# Mutating a nanobody against a Swt1-like HEPN domain

The target is a bacterial Swt1-like HEPN domain-containing protein, and the binder is a 118-residue nanobody.

Target sequence: MATVYVAIAAFENTVREFVSKRLLEIVGADWWKSAVPEKIRTRAETRMAQEAKVRWHTPRGDEPLNYTEFGDLASIMANNWQHFENHLESQDWTRQIMSTLERSRNVIMHSGELGLQDVERIGTAIRDWIRQVGA

Starting nanobody: EVQLVESGGGLVQPGGSLRLSCTASGMISDILAMGWYRQAPGNQRELAATIALRGFTIYADSVKGRFTISRDKNTVYLQMNSLKPEDTAVYYCHLLLLGPRGGLVQYWGQGTQVTVSS

Computed backbone of the complex, before any changes:
Amino acid sequence: MATVYVAIAAFENTVREFVSKRLLEIVGADWWKSAVPEKIRTRAETRMAQEAKVRWHTPRGDEPLNYTEFGDLASIMANNWQHFENHLESQDWTRQIMSTLERSRNVIMHSGELGLQDVERIGTAIRDWIRQVGA
Amino acid sequence: EVQLVESGGGLVQPGGSLRLSCTASGMISDILAMGWYRQAPGNQRELAATIALRGFTIYADSVKGRFTISRDKNTVYLQMNSLKPEDTAVYYCHLLLLGPRGGLVQYWGQGTQVTVSS
């Protein structure tokens, strides 16, 4: 239940940190504008601006990357594949992992319950990522 | 086998502070998250705060800005400031591990009572 949500949230943060760290190291401080596809950048910035208008609600943070989703992260990595290919098995593998976690997150947010095999798939995906990427 | 030992609960006046601690011992592998869930009488257990891989923290909206979670190796701490009567609950330490077969394995502490009352 809530513990599966924690696992998915922790993993999403791990992927965001991996993406930002790699792009900062290679592309530099302007990576958000120069390396992130315009559609993704604009959507994240729009979500951030819309959340800021709801003043009674605590926003996700000051960084637009915090407003990206698993699909956005997969696309950012694919668009910059030359910077990620030595850390990731393949683009297809990367999209499969992100899609698995996104699907499970959506089920929890919509219906609130996952089956035992779905939970096992989440754990396997997280372990495979950590073993492949090293963090 | 993994064991969780909590401490630091008690009775405090509104506006006061408490610091909870929880130490995990035994066969501990890859820790995904450690944290605190709380349960008031008649309610479901809910997340209060957790700290995950790479220091990533998750807080319930009701405690943001008042509670601070931190971890040192196998020990997690919850600093609770500006306590309100609504924070009265049993606080359970929670450990989430990546299991050897790809699943998620979790452990719960026995719970420590926090009571905020005049």

Numbering runs sequentially along each chain, without an antibody scheme. All structures and binding effects here are model predictions, and experiments might show something different.

The nanobody starts against a mostly helical surface. Along the target's first helix, binder Y37, H94, Q106 and W108 surround target T3, while binder L32 and L96 rest on target A7. In CDR2, binder F56 covers target A9, A10 and N13, and binder R54 forms a salt bridge with target E17. CDR3 reaches a second helix, touching the target between V119 and R127.

Mutations are always in the binder. Each mutant is compared with the parent, the best design up to that point.

## 1. R54T/F56I/R101Y

Predicted affinity is much lower for R54T/F56I/R101Y. The parent's R54 salt bridge and F56 ring both go, while R101 only grazed target T124 and R127. The mutant has no reliable pose, so its contacts cannot tell us which mutation is responsible.

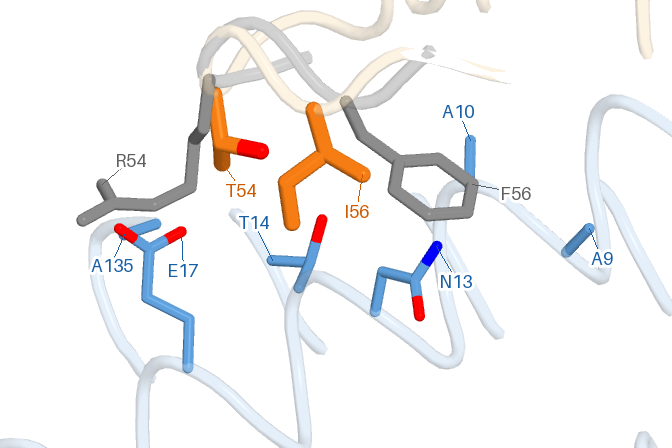
F56I and R54T near target A10, N13 and E17, with old side chains gray, new ones orange and target residues blue. Dashes in these pictures mark polar contacts in a single prediction; some don't hold up in repeat predictions, and the text doesn't count them.

## 2. F56I

F56I alone is computed to be strongly unfavorable, again without a dependable pose. Isoleucine is hydrophobic but lacks the flat ring that lay across target A9, A10 and N13. This parent apparently relies on that coverage.

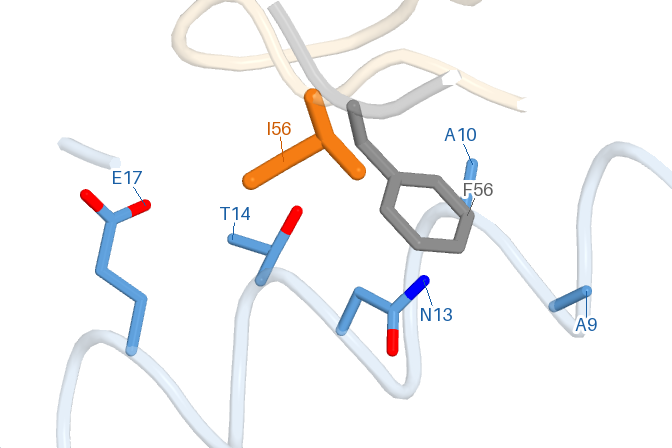
F56I beside target A9, A10 and N13.

## 3. I28T/A33L/R54T

With I28T/A33L/R54T, predicted affinity is lower. CDR1 position 28 stays clear of the target, and L33 reaches target V6 and A7. Binder T54 exchanges the salt bridge for a hydrogen bond to target T14, while binder T50 and I58 leave target V6. These losses may outweigh the gains.

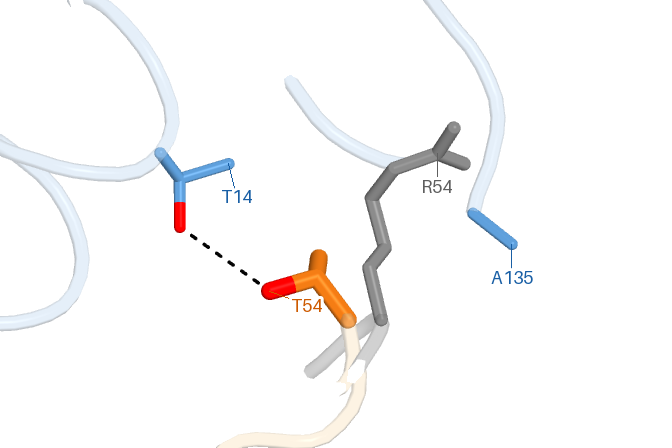
R54T near target T14 and A135, with the old binder laid onto the new pose.

## 4. L32F/F56I/L98F

L32F/F56I/L98F is computed to be unfavorable. The new rings extend contact, F32 to target A10 and I126, and F98 to target R127 and I130. However, binder I56 leaves target A9 and A10 for N13 and T14. Mutant 2 makes F56I a plausible culprit.

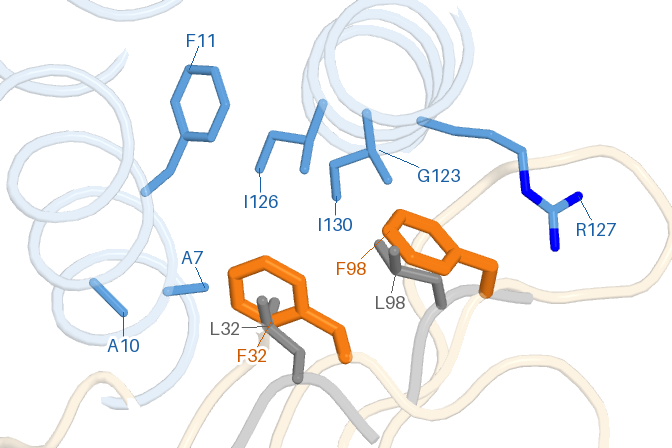
L98F and L32F among target A7, A10, I126, R127 and I130.

## 5. A33L/R54N/F56Y

Predicted affinity is essentially unchanged by A33L/R54N/F56Y. Binder N54 holds target E17 through a hydrogen bond, and binder Y56 keeps a ring on target A10 and N13. L33 gains target V6 and A7 as neighboring binder residues lose them, so the effects may cancel. The parent stays.

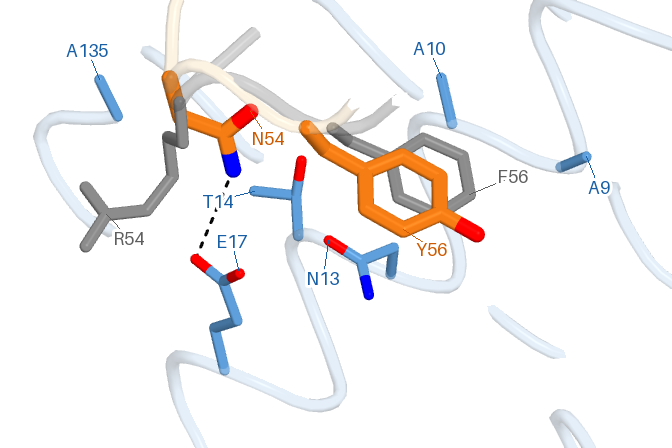
F56Y and R54N near target A10, N13 and E17.

## 6. L32K/F56I/R101K

L32K/F56I/R101K gives much lower predicted affinity and no trustworthy pose. A lysine where L32 met target A7 would put charge against a nonpolar surface, but F56I alone already causes a large drop, so the lysines cannot be judged.

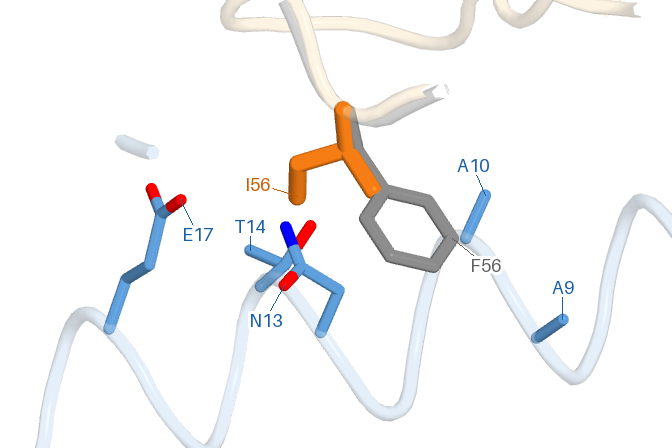
F56I near target A9, A10 and N13, with the mutant laid onto the parent's pose.

## 7. L104F

L104F is computed to be about neutral and is not kept. The CDR3 leucine touched target A7, V119 and G123, and the ring adds V4, I122 and I126. There is room for it, but the wider contact brings no clear predicted benefit.

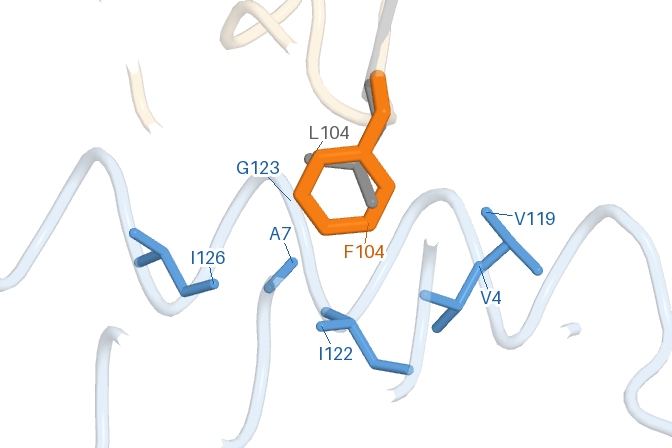
L104F among target V4, A7, V119, I122, G123 and I126.

## 8. R54T

On its own, R54T leaves predicted affinity lower. The short threonine touches target T14 but gives up the salt bridge to target E17. Binder F56 also slips off target A9 and A10, suggesting that the arginine helps seat CDR2 in this parent.

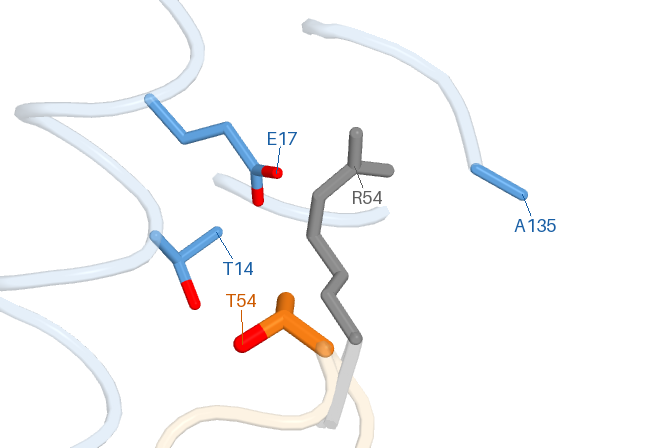
R54T near target T14, E17 and A135.

## 9. L98S/G99P/L104Y

The CDR3 combination L98S/G99P/L104Y is computed to be highly unfavorable, and its pose is uncertain. Serine removes the leucine that met target I126, proline restricts a backbone that hydrogen-bonded to target R127, and tyrosine brings a hydroxyl toward a nonpolar patch. Any of these could contribute.

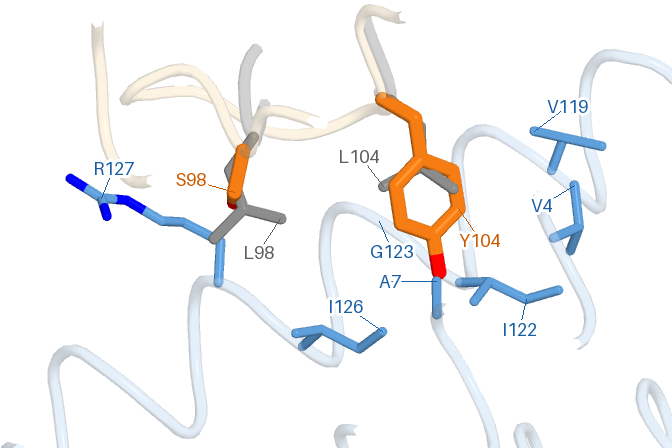
L104Y and L98S near target A7, V119, G123 and I126.

## 10. A33G

Predicted affinity is lower with A33G. The alanine only brushed target V6, and glycine makes no lasting contact. So small a loss hardly explains the result, though added backbone flexibility might.

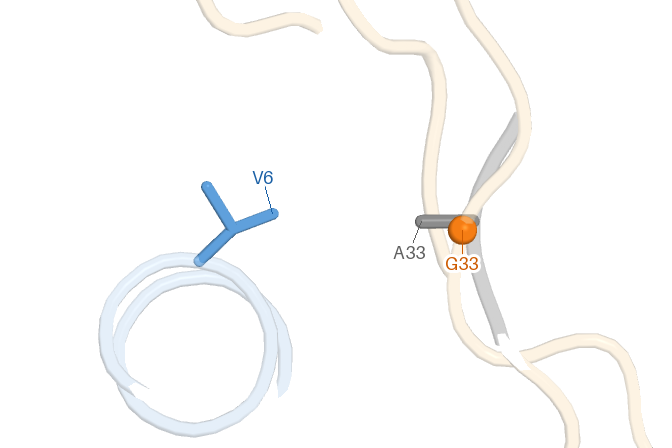
A33G beside target V6.

## 11. L32F/A33L/L98F

Predicted affinity is higher for L32F/A33L/L98F, which becomes the parent. Binder F32 now spans both helices, adding target A10, F11, I126 and I130 to its contact with A7. L33 covers target V6, A7 and A10, and F98 extends from target I126 to R127 and I130. Binder D30 also gains a salt bridge to target R131.

The larger side chains probably fill this hydrophobic surface better together, though no single mutation can take the credit.

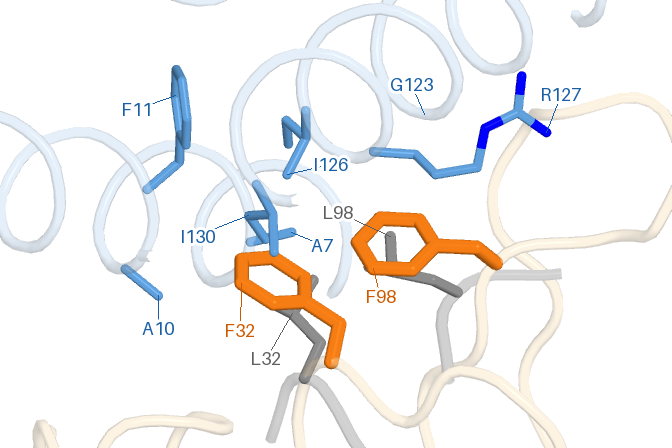
L98F and L32F against target A7, A10, F11, I126, R127 and I130.

## 12. F56I

In the new parent, F56I is computed to be favorable and is carried forward. Position 56 moves from target A10 and N13 to E17, and binder L53 gains target I130.

The same mutation was strongly unfavorable in mutant 2, so the enlarged hydrophobic contact may now free CDR2 to settle differently. This design also differs from mutant 4 only by A33L, which shows that L33 raises predicted affinity in this setting.

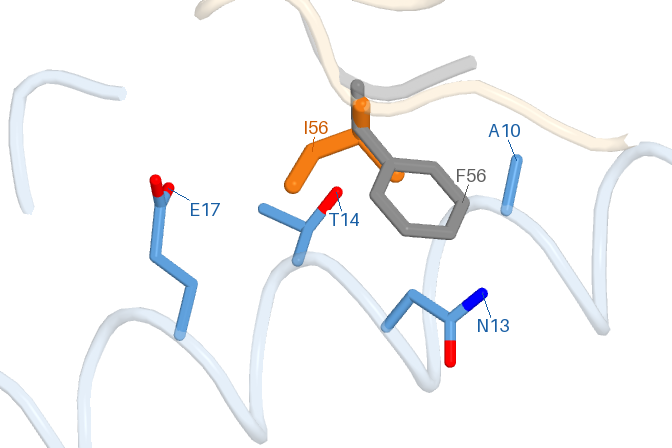
F56I near target A10, N13, T14 and E17.

## 13. F32M/R101H/Q106H

F32M/R101H/Q106H has far lower predicted affinity. Binder H106 keeps the hydrogen bond to target T3, and position 101 remains peripheral. M32 retains target A7 and I126 but loses A10, F11 and I130. Replacing the broad ring with a flexible chain is the likeliest cause, though it is not isolated.

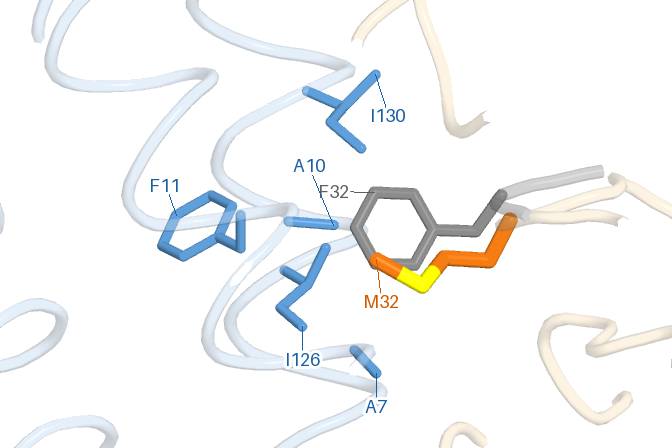
F32M among target A7, A10, F11, I126 and I130.

## 14. A52F

A52F is computed to be very unfavorable. Where the CDR2 alanine skimmed target A10, the ring presses on A10 and T14. Binder F32 and L33 both lose target A10, and F32 also loses target F11. The added bulk seems to push them out of place.

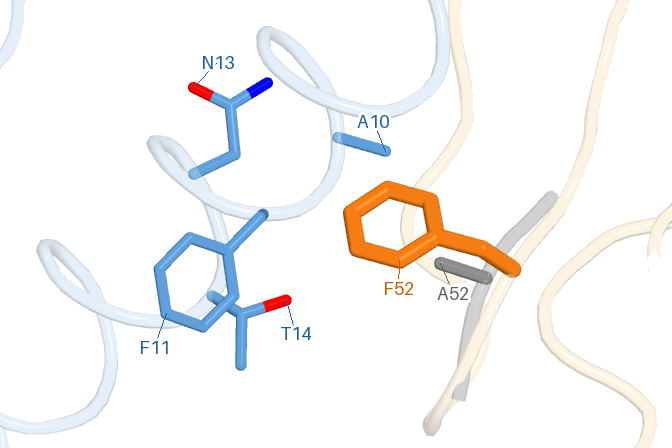
A52F beside target A10, F11, N13 and T14.

## 15. F98Y/R101K/G103R

For F98Y/R101K/G103R, predicted affinity is lower. Binder R103 gains a salt bridge to target E120, and K101 stays marginal, but Y98 loses target I126 and L33 loses target A10. An exposed charge pair may be poor compensation for hydrophobic packing.

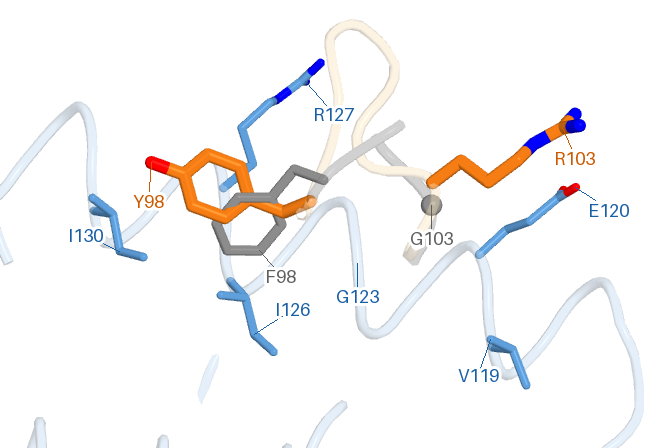
F98Y and G103R near target E120, I126, R127 and I130.

## 16. D30A

D30A makes no appreciable difference to predicted affinity, and the parent keeps D30. Alanine removes the salt bridge to target R131, which presumably contributes little because water competes for both charges.

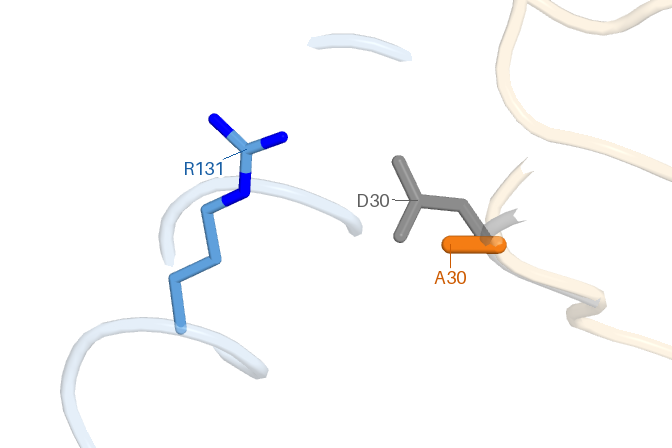
D30A near target R131.

## 17. R54T/L104F/Q106N

R54T/L104F/Q106N is computed to be favorable and becomes the parent. Binder T54 gives up target E17 and escapes the like charge of target K21, hydrogen-bonding instead to target T14 and touching I130 and A135. F104 extends from target G123 to A7 and I122, while N106 preserves the hydrogen bond to target T3. Binder F32 and L33 lose target A10, and F98 loses target I130.

Alone in the starting design, R54T was unfavorable and L104F neutral, so the gain may depend on the new background, the combination or Q106N.

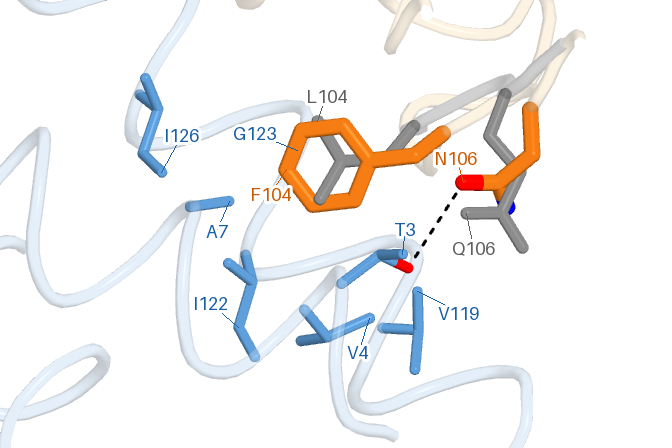
L104F and Q106N near target T3, A7, I122 and G123.

## 18. F98S

Predicted affinity is lower after F98S. The ring lay against target I126 and R127, whereas serine barely reaches R127. Binder F32 shifts toward that arginine and leaves target A7, apparently failing to make up for the missing bulk.

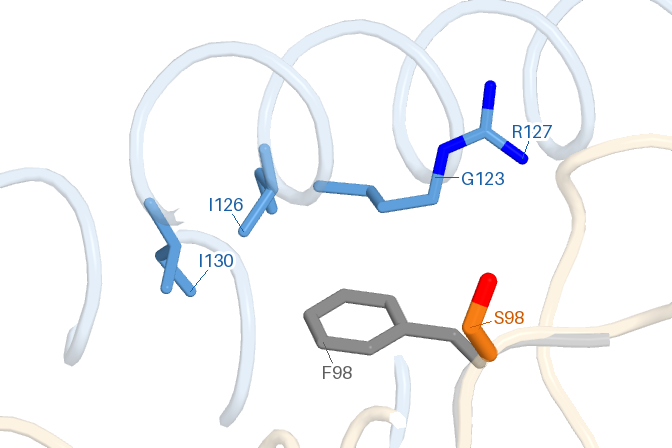
F98S near target G123, I126, R127 and I130.

## The final design and what the target wants

The best design is mutant 17, carrying L32F/A33L/R54T/F56I/L98F/L104F/Q106N. Its pose is modelled with confidence, and its predicted affinity is much higher than at the start.

Final sequence: EVQLVESGGGLVQPGGSLRLSCTASGMISDIFLMGWYRQAPGNQRELAATIALTGITIYADSVKGRFTISRDKNTVYLQMNSLKPEDTAVYYCHLLLFGPRGGFVNYWGQGTQVTVSS

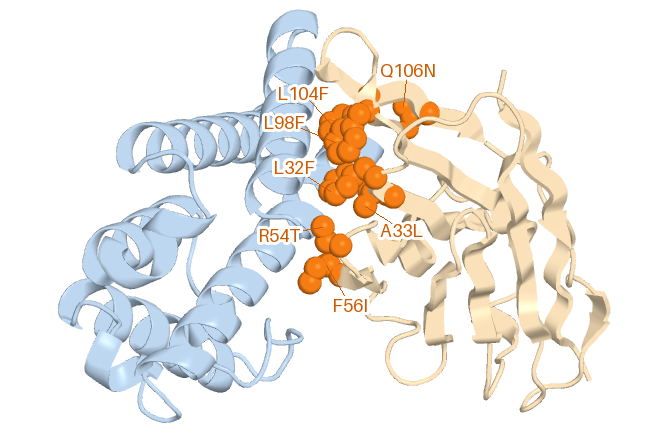
The final complex, with the target pale blue, the binder pale orange and side chains that differ from the start as orange spheres.

The predictions favor hydrophobic coverage of both target helices. In the binder, that means phenylalanine at 32 over target A7, F11, I126 and I130, leucine at 33 on target V6 and A7, and phenylalanine at 98 against target I126 and R127. Binder position 104 accommodates leucine or phenylalanine near target G123, and position 106 keeps a polar group hydrogen-bonded to target T3.

The preferences in CDR2 depend on context. The starting design favors R54 and a ring at 56, whereas with the larger hydrophobic residues installed, I56 is preferred and T54 can pair with target T14.

The predictions argue against a bulky ring at binder position 52, glycine at 33 and serine at 98, and less directly against replacing F32. They give little reason to chase salt bridges to target R131 or E120, especially at the cost of packing across the helices.